We started from a nanobody set against dual specificity protein phosphatase 23 from Daphnia.

Here is the starting design: QWQLVESGGGLVQAGGSLRLSCTASGFTVSENPTGWYRQTAGNEREWVAWIPKYGFAFYADSVKGRFTISRDNAKNTVYLQMNSLKPEDTAVYYCAALDLGFGSLKRKRYWGQGTPVTVSS

And here is the target: MDSSTPRNFSWLEDGKIAALAFPEKREDLEFLANQGIRYLVTLTKELKPRVEEVPALIGINICVDDYCTFTLEQVQQFISICEKALEKKEGIAVHCRAGIGRTGTLLACYLVRFKQLKPEEAILHVRTARPHSIETVEQEKTVADYFKFLYLEQAC

Here is the predicted structure of the unmutated complex.
């Protein structure tokens, strides 16, 4: 019952969105549920946590290769999940292998959407809270592209 | 539903100032990102400034330091103070509001009718 905190676990925004490295044990998943997290977003392709073993969690896959980045559709899928969770006052956790590159990219997109930060501010915030986050230029560009899509591009 | 009405456009000499107003109805400017775009003939609308829910305004590079966006929540109105105007600022200025509602793929934008601004040399 008393399990250690999952590897590289922290809240980006208390009670709303957290990040972690790959949750290897059932106890890691139980920890997430006990923290009020309802949605677990998995970014790894090669291995999936057994989220079904913890009925309180809803597992969602938005899978990309390590050191790669997301399409705008994938970012929007993630943001849609966040909107649903925020409306219900339920927490979200997002993870990849180490919880920094792919995970950090989506955390920055969260800040762009819900804290209305510019890309450089969002990236700095995530890197300050979670050192070494957002590992590639392409991942940084994804945050910038999401900002442009959301705020600058004309939609119908 | 959501409506935006601009006012305050006109003719002004280079170096002068102008203040645009945008009054919203059907939604609140305190809860929804609201801002300004501009359009010259034959071109797409160009973003100018946004004032988001949490009050950190941001600007296109071409207007930084010259334009200031602000809002009056009691009047449900957003303002664009345009200082040190240049002939290249000549455009039709549109107020816009962004509906970031559920399903973010449907980031619908609402527009006012536009208010023309001419900056003479």
């Amino acid at each position: 019952m008393d399990s250690s905190t999952p590897r590289n676990f922290s809240w980006l925004e208390d009670g709303k969105i957290a990040a972690l490295a790959f949750p290897e044990k059932r106890e890691d998943l139980e920890f997430l549920a006990n923290q009020g997290i309802r949605y677990l977003v998995t970014l790894t392709k090669e291995l999936k946590p057994r989220v079904e073993e913890v009925p309180a969690l809803i597992g969602i896959n938005i899978c990309v290769d390590d050191y790669c980045t997301f399409t705008l559709e994938q970012v929007q899928q993630f943001i849609s999940i966040c909107e649903k969770a925020l409306e219900k006052k339920e927490g979200i956790a997002v993870h990849c292998r180490a919880g920094i590159g792919r995970t950090g990219t989506l955390l920055a997109c969260y800040l762009v959407r819900f804290k209305q930060l510019k890309p450089e501010e969002a990236i700095l915030h995530v890197r300050t809270a979670r050192p070494h986050s957002i590992e590639t230029v392409e991942q940084e560009k994804t945050v910038a592209d999401y900002f442009k899509f959301l705020y600058l591009e004309q939609a119908c | 539903q959501w409506q935006l009405v601009e006012s305050g456009g006109g003719l002004v000499q280079a170096g002068g100032s102008l203040r645009l107003s945008c009054t919203a109805s059907g939604f609140t400017v305190s809860e929804n990102p609201t801002g300004w775009y501009r359009q010259t003939a034959g071109n797409e609308r160009e973003w100018v400034a946004w004032i988001p829910k949490y009050g950190f305004a941001f600007y296109a590079d071409s207007v930084k330091g010259r334009f200031t966006i602000s809002r009056d929540n009691a009047k449900n109105t957003v303002y664009l103070q345009m200082n040190s105007l240049k002939p290249e600022d000549t455009a039709v200025y549109y107020c816009a509001a962004l509906d970031l509602g559920f399903g973010s793929l449907k980031r619908k934008r609402y527009w006012g009718q536009g208010t023309p601004v001419t900056v003479s040399s």

Numbering runs sequentially along each chain, not by an antibody scheme. The binder's CDR1 and CDR2 gathered around target Gln116 and Tyr151, while CDR3 stretched from the helix bearing target Glu83 to the helix ending at target Leu152. Every structure here was computed, and every effect came from comparing predicted interfaces, with nothing measured. Each variant was judged against its parent, the best design up to that point.

## Ser104 to His

We began in CDR3 with Ser104 to His, where serine only grazed target Gln76, Ser80 and Glu83. Carrying histidine, the binder formed a far stronger predicted interaction, and it became the parent. His104 nestled among target Gln76, Ile79, Glu83 and Tyr146, hydrogen bonding to Ser80, Tyr146 and the Gln76 backbone, and through its own backbone to Glu83. Although binder Leu100 lost contacts, the polar ring probably filled a site that serine was too short to span.

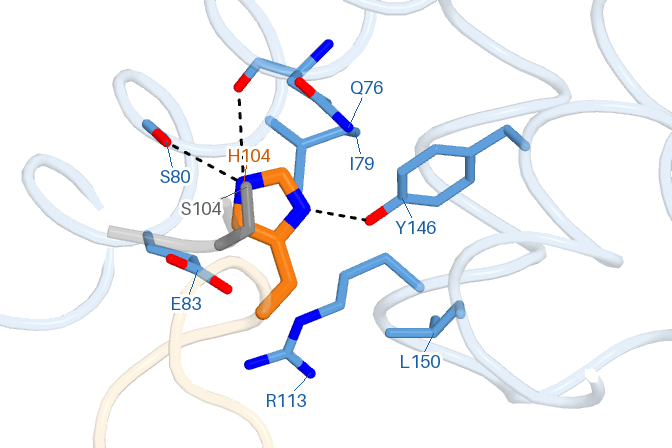
Ser104 to His, with the old side chain gray, the new one orange and target residues, including Gln76, Ser80, Glu83 and Tyr146, blue. These views use one predicted model apiece and draw its polar contacts as dashes; a bond that most other predictions lack is treated as absent in the text.

## Pro33 to Ala

In CDR1, Pro33 rested against target Gln116 and Tyr151. We assessed alanine there, and the modelled binder underperformed the parent. Alanine scarcely reached either residue, suggesting that it was too small.

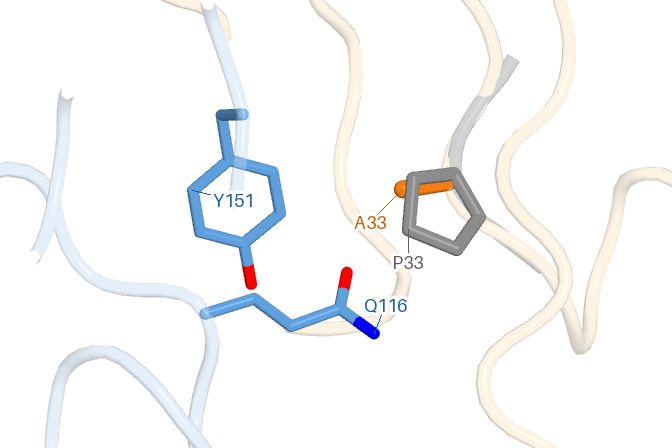
Pro33 to Ala beside target Gln116 and Tyr151.

## His104 to Gly

His104 bridged the target helices bearing Ser80 and Tyr146. If it became glycine, the prediction was far weaker binding. No reliable placement emerged, plausibly because the ring's packing and hydrogen bonds vanished together.

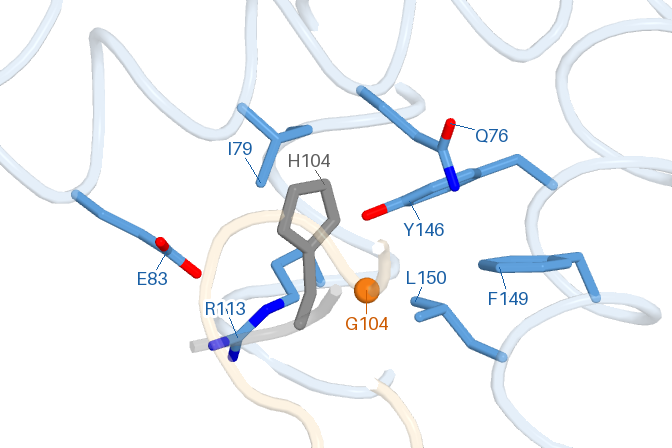
His104 to Gly with target Gln76, Ile79, Glu83 and Tyr146.

## Trp50 to Ser

In this parent, Trp50 of CDR2 only brushed target Tyr151. Substituting serine made predicted binding far worse, leaving the binder's position uncertain. So light a contact does not explain that loss, though the large ring may have supported neighbouring binder residues.

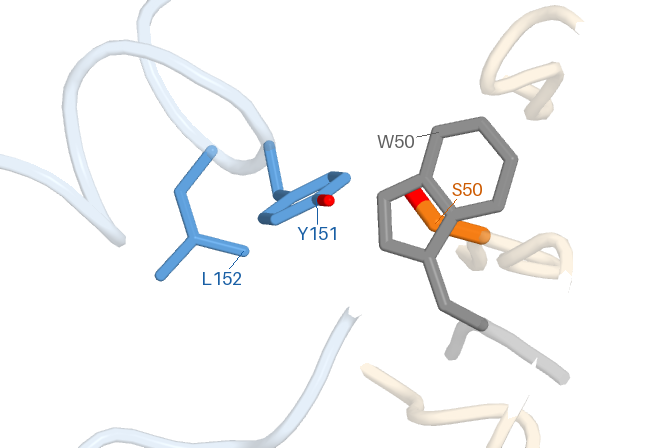
Trp50 to Ser near target Tyr151 and Leu152.

## Arg109 to Ile

Arg109 in CDR3 hydrogen bonded to the backbone of target Leu150, Tyr151 and Glu153. With isoleucine instead, the modelled interaction was far weaker than the parent's, and its geometry was doubtful. The end of a helix exposes carbonyl oxygens, and the likely problem was that isoleucine's side chain cannot donate hydrogen bonds to them.

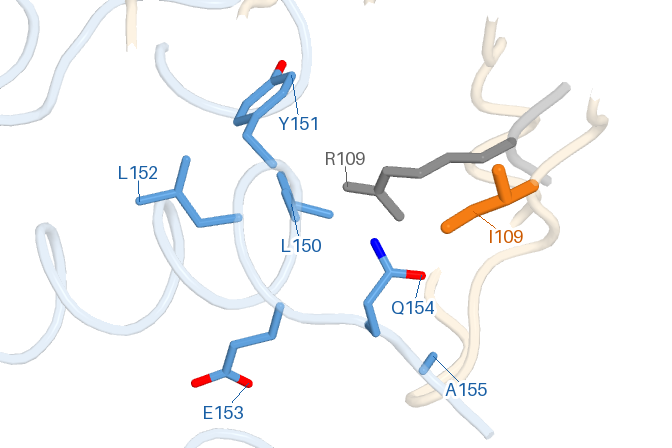
Arg109 to Ile alongside target Leu150 through Ala155.

## Arg107 to Met

Nearby, binder Arg107 lay against target Phe149 and Leu150 and hydrogen bonded to their backbone. Assessed with methionine, the binder fell far short of the parent and could not be modelled in a dependable position. Methionine keeps a long, flexible chain, so the charged, hydrogen-bonding tip was probably what it lacked.

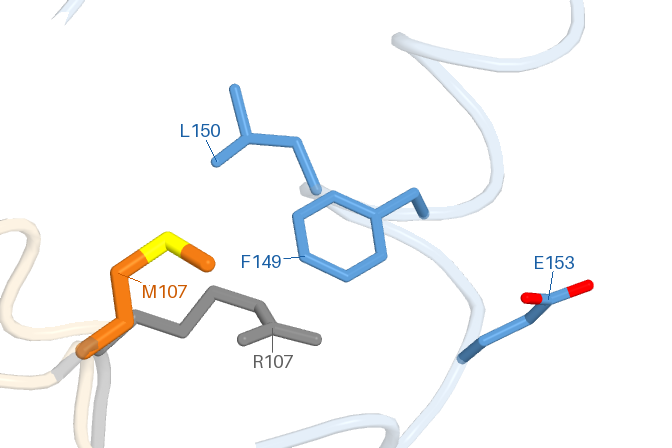
Arg107 to Met with target Phe149, Leu150 and Glu153.

## Leu100 to Tyr

Leu100 in CDR3 leaned on target Arg113. If changed to tyrosine, the design was expected to bind far less strongly. No convincing complex was predicted; perhaps the larger, more polar ring fitted poorly between loop and target.

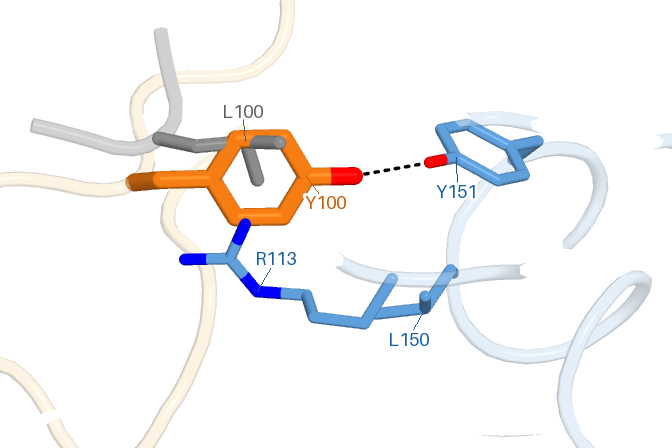
Leu100 to Tyr among target Arg113, Leu150 and Tyr151.

## Pro52 to Leu

Back in CDR2, Pro52 touched target Gln116. Substituting leucine made predicted binding better, and this variant, retaining His104, became the parent. Leucine kept that contact and reached target Tyr151, probably burying more nonpolar surface. Elsewhere, binder Lys53 settled against target Gln116, binder Phe56 met target Leu117, and binder Arg107 bonded to the backbone of target Glu153.

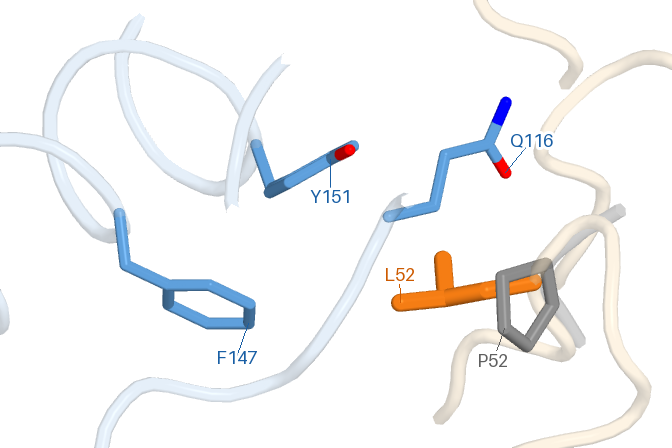
Pro52 to Leu facing target Gln116, Phe147 and Tyr151.

## Pro33 to Thr

Binder Pro33 still sat against target Gln116 and Tyr151. Carrying threonine there, the binder formed a predicted interaction that roughly matched the parent's, so proline stayed. Threonine held on to Tyr151, which alanine had hardly reached, hinting that this was the more useful contact.

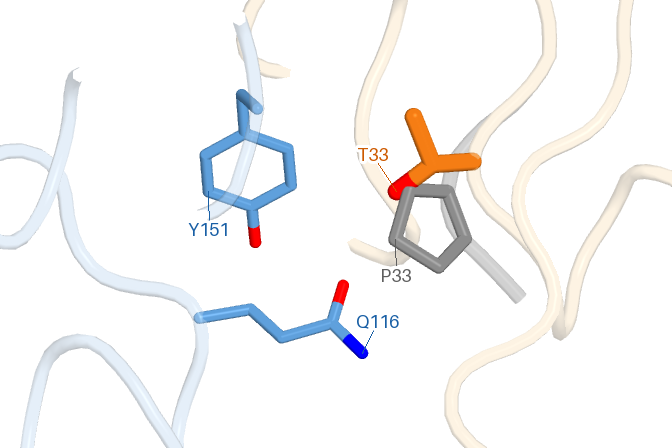
Pro33 to Thr beside target Gln116 and Tyr151.

## His104 to Gly alongside Leu52

In this parent too, His104 hydrogen bonded to target Ser80 and Tyr146. We assessed glycine again, and the modelled variant underperformed. Glycine merely skimmed target Glu83 and Arg113, apparently leaving the histidine's site vacant.

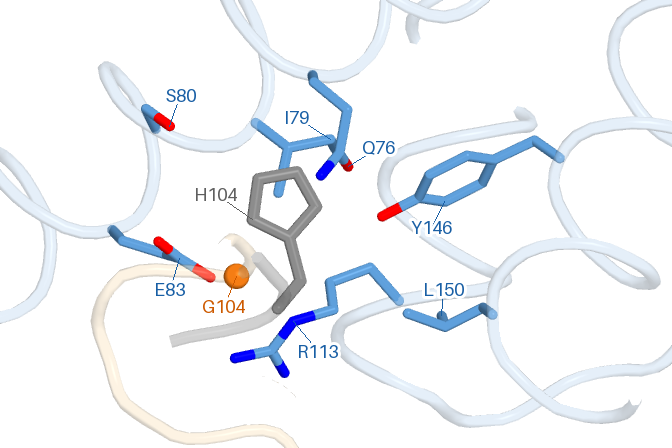
His104 to Gly with target Gln76, Ser80, Glu83, Arg113 and Tyr146.

## Ala57 to Thr

Ala57 in CDR2 had no consistent contact with the target. If it became threonine, the binder was expected to bind about as strongly, and the parent stood. Threonine found no lasting partner either, which probably explains the indifference.

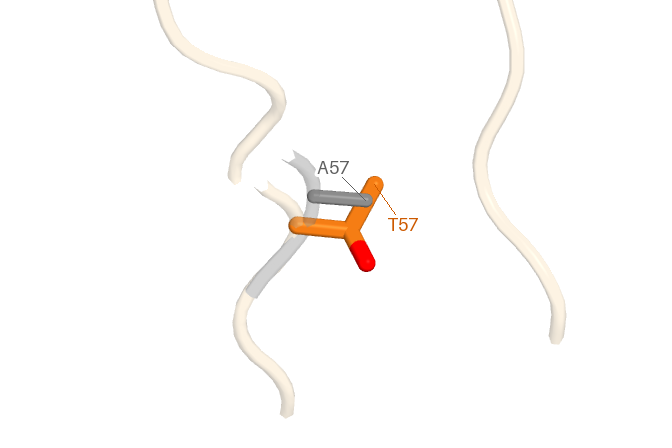
Ala57 to Thr, with no target residue close enough to draw.

## Arg107 to Ile

Binder Arg107 now bonded to the backbone of target Phe149, Leu150 and Glu153, and also touched Ala155. Substituting isoleucine made computed binding worse. It only glanced off target Arg113, Leu150 and Ala155, and the backbone bonds were gone. As with methionine, a nonpolar side chain seemed a poor replacement for a hydrogen bond donor.

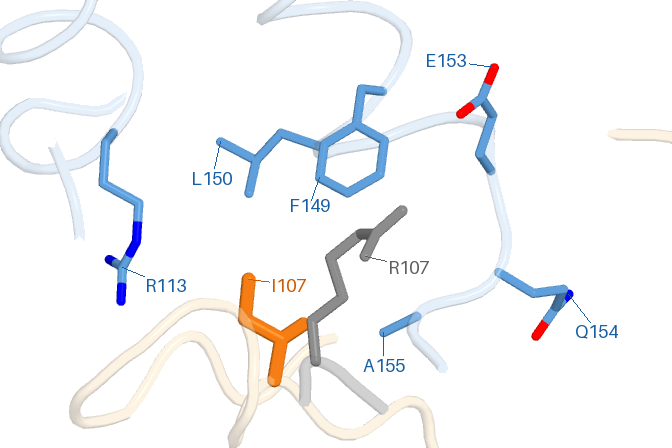
Arg107 to Ile near target Phe149, Leu150, Glu153 and Ala155.

## Gly103 to Asn

Gly103 in CDR3 made only faint contact with target Glu83 and Arg113. Carrying asparagine, the binder formed a stronger predicted interaction, and Asn103 joined Leu52 and His104 in the parent. Its own contacts remained faint, but the backbone of binder Gly101 gained a hydrogen bond to target Arg113 as binder Leu100 left that residue, and binder Leu105 reached target Phe149. The benefit may have come indirectly, through the loop's shape.

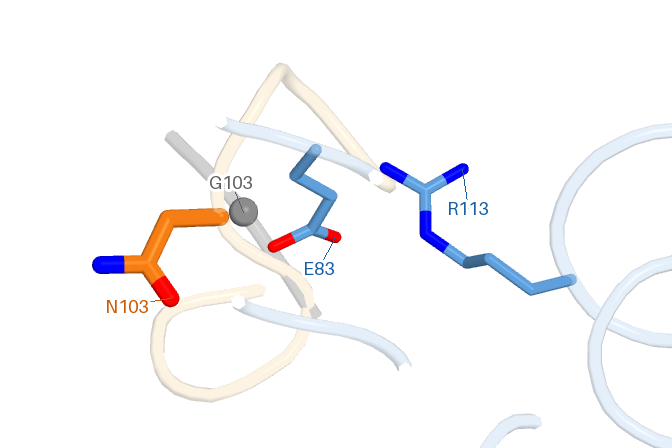
Gly103 to Asn near target Glu83 and Arg113.

## His104 to Gly alongside Leu52 and Asn103

His104 retained its network with target Gln76, Ile79, Ser80, Glu83 and Tyr146. When we assessed glycine here, the prediction fell below the parent's. Glycine made no stable contact, and binder Leu105 lost target Gln76 and Phe149, suggesting that histidine also held its neighbour in place.

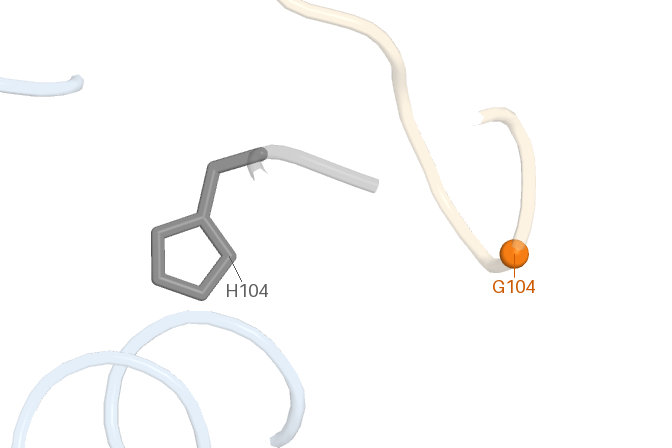
His104 to Gly, with the old binder laid onto the new pose and no target residue close enough to draw.

## Asn103 to Lys

Binder Asn103 lay just within reach of target Glu83 and Arg113. If it became lysine, the binder was predicted to bind less strongly. Lysine formed no lasting contact, even with acidic Glu83, and binder His104 lost its hold on target Gln76. Again, this position seemed to act through the surrounding loop.

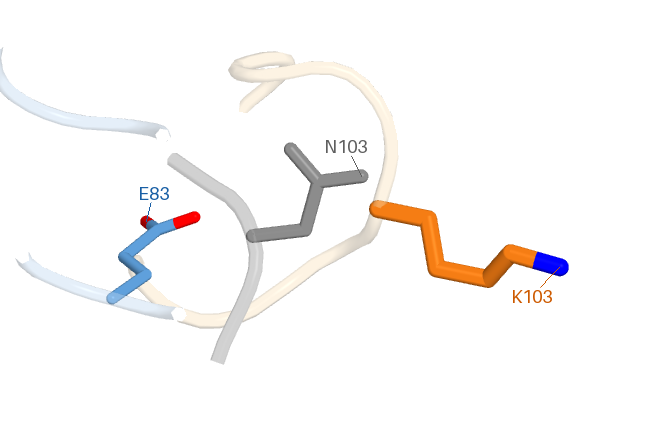
Asn103 to Lys with target Glu83.

## Leu52 to Arg

Binder Leu52 was now tucked against target Gln116, Phe147 and Tyr151. Substituting arginine made predicted binding far worse, with no trustworthy arrangement of the complex. A long, charged side chain was probably hard to bury in this largely aromatic patch near target Lys118.

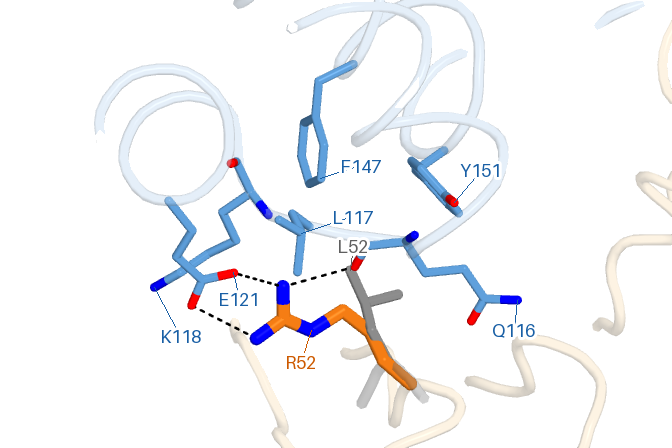
Leu52 to Arg among target Gln116, Lys118, Phe147 and Tyr151.

## Leu100 to Gln

In this parent, Leu100 rested on target Leu150. Carrying glutamine, the binder formed a far weaker computed interaction. Yet glutamine kept that contact and added a hydrogen bond to target Arg113, while binder Arg109 lost touch with target Gln154. These contacts hardly explain so large a drop, though burying a polar group may have been costly, as it may have been with tyrosine.

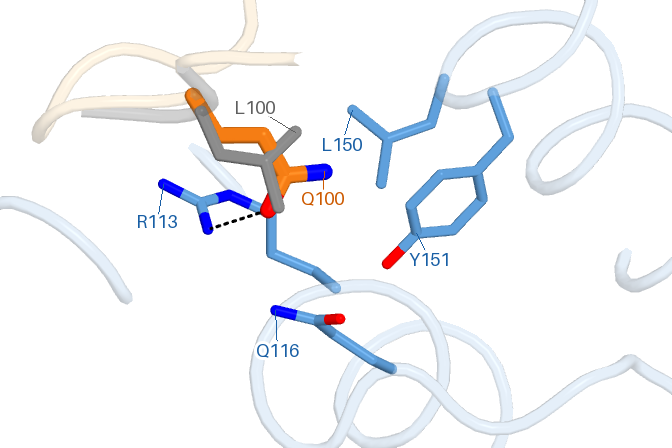
Leu100 to Gln among target Arg113, Gln116, Leu150 and Tyr151.

## What the predictions favored

The best design was the Gly103 to Asn variant, which also carried Ser104 to His and Pro52 to Leu. It ranked far above the start, with a confidently predicted interface.

Here is its sequence: QWQLVESGGGLVQAGGSLRLSCTASGFTVSENPTGWYRQTAGNEREWVAWILKYGFAFYADSVKGRFTISRDNAKNTVYLQMNSLKPEDTAVYYCAALDLGFNHLKRKRYWGQGTPVTVSS

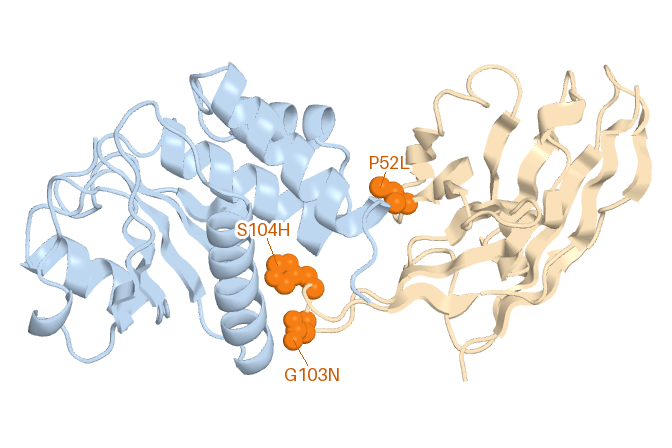
The whole final complex, with the target pale blue, the binder pale orange and side chains that differ from the start as orange spheres.

So what did this target want from a binder? In CDR3, the predictions favored histidine at 104, packing and hydrogen bonding between two target helices, and arginines at 107 and 109, bonding to the exposed backbone around target Phe149 to Glu153. They favored leucine at binder position 52, against target Phe147 and Tyr151, along with leucine at 100, tryptophan at 50 and, probably for loop shape, asparagine at 103. Binder position 33 accepted proline or threonine, both reaching target Tyr151, and position 57 accepted alanine or threonine.

The binder changes to avoid, by these predictions, were shrinking 33, 50 or 104 to a very small side chain, making 107 or 109 nonpolar, placing a positive charge at 52 or 103, and trading Leu100 for something bulkier or more polar.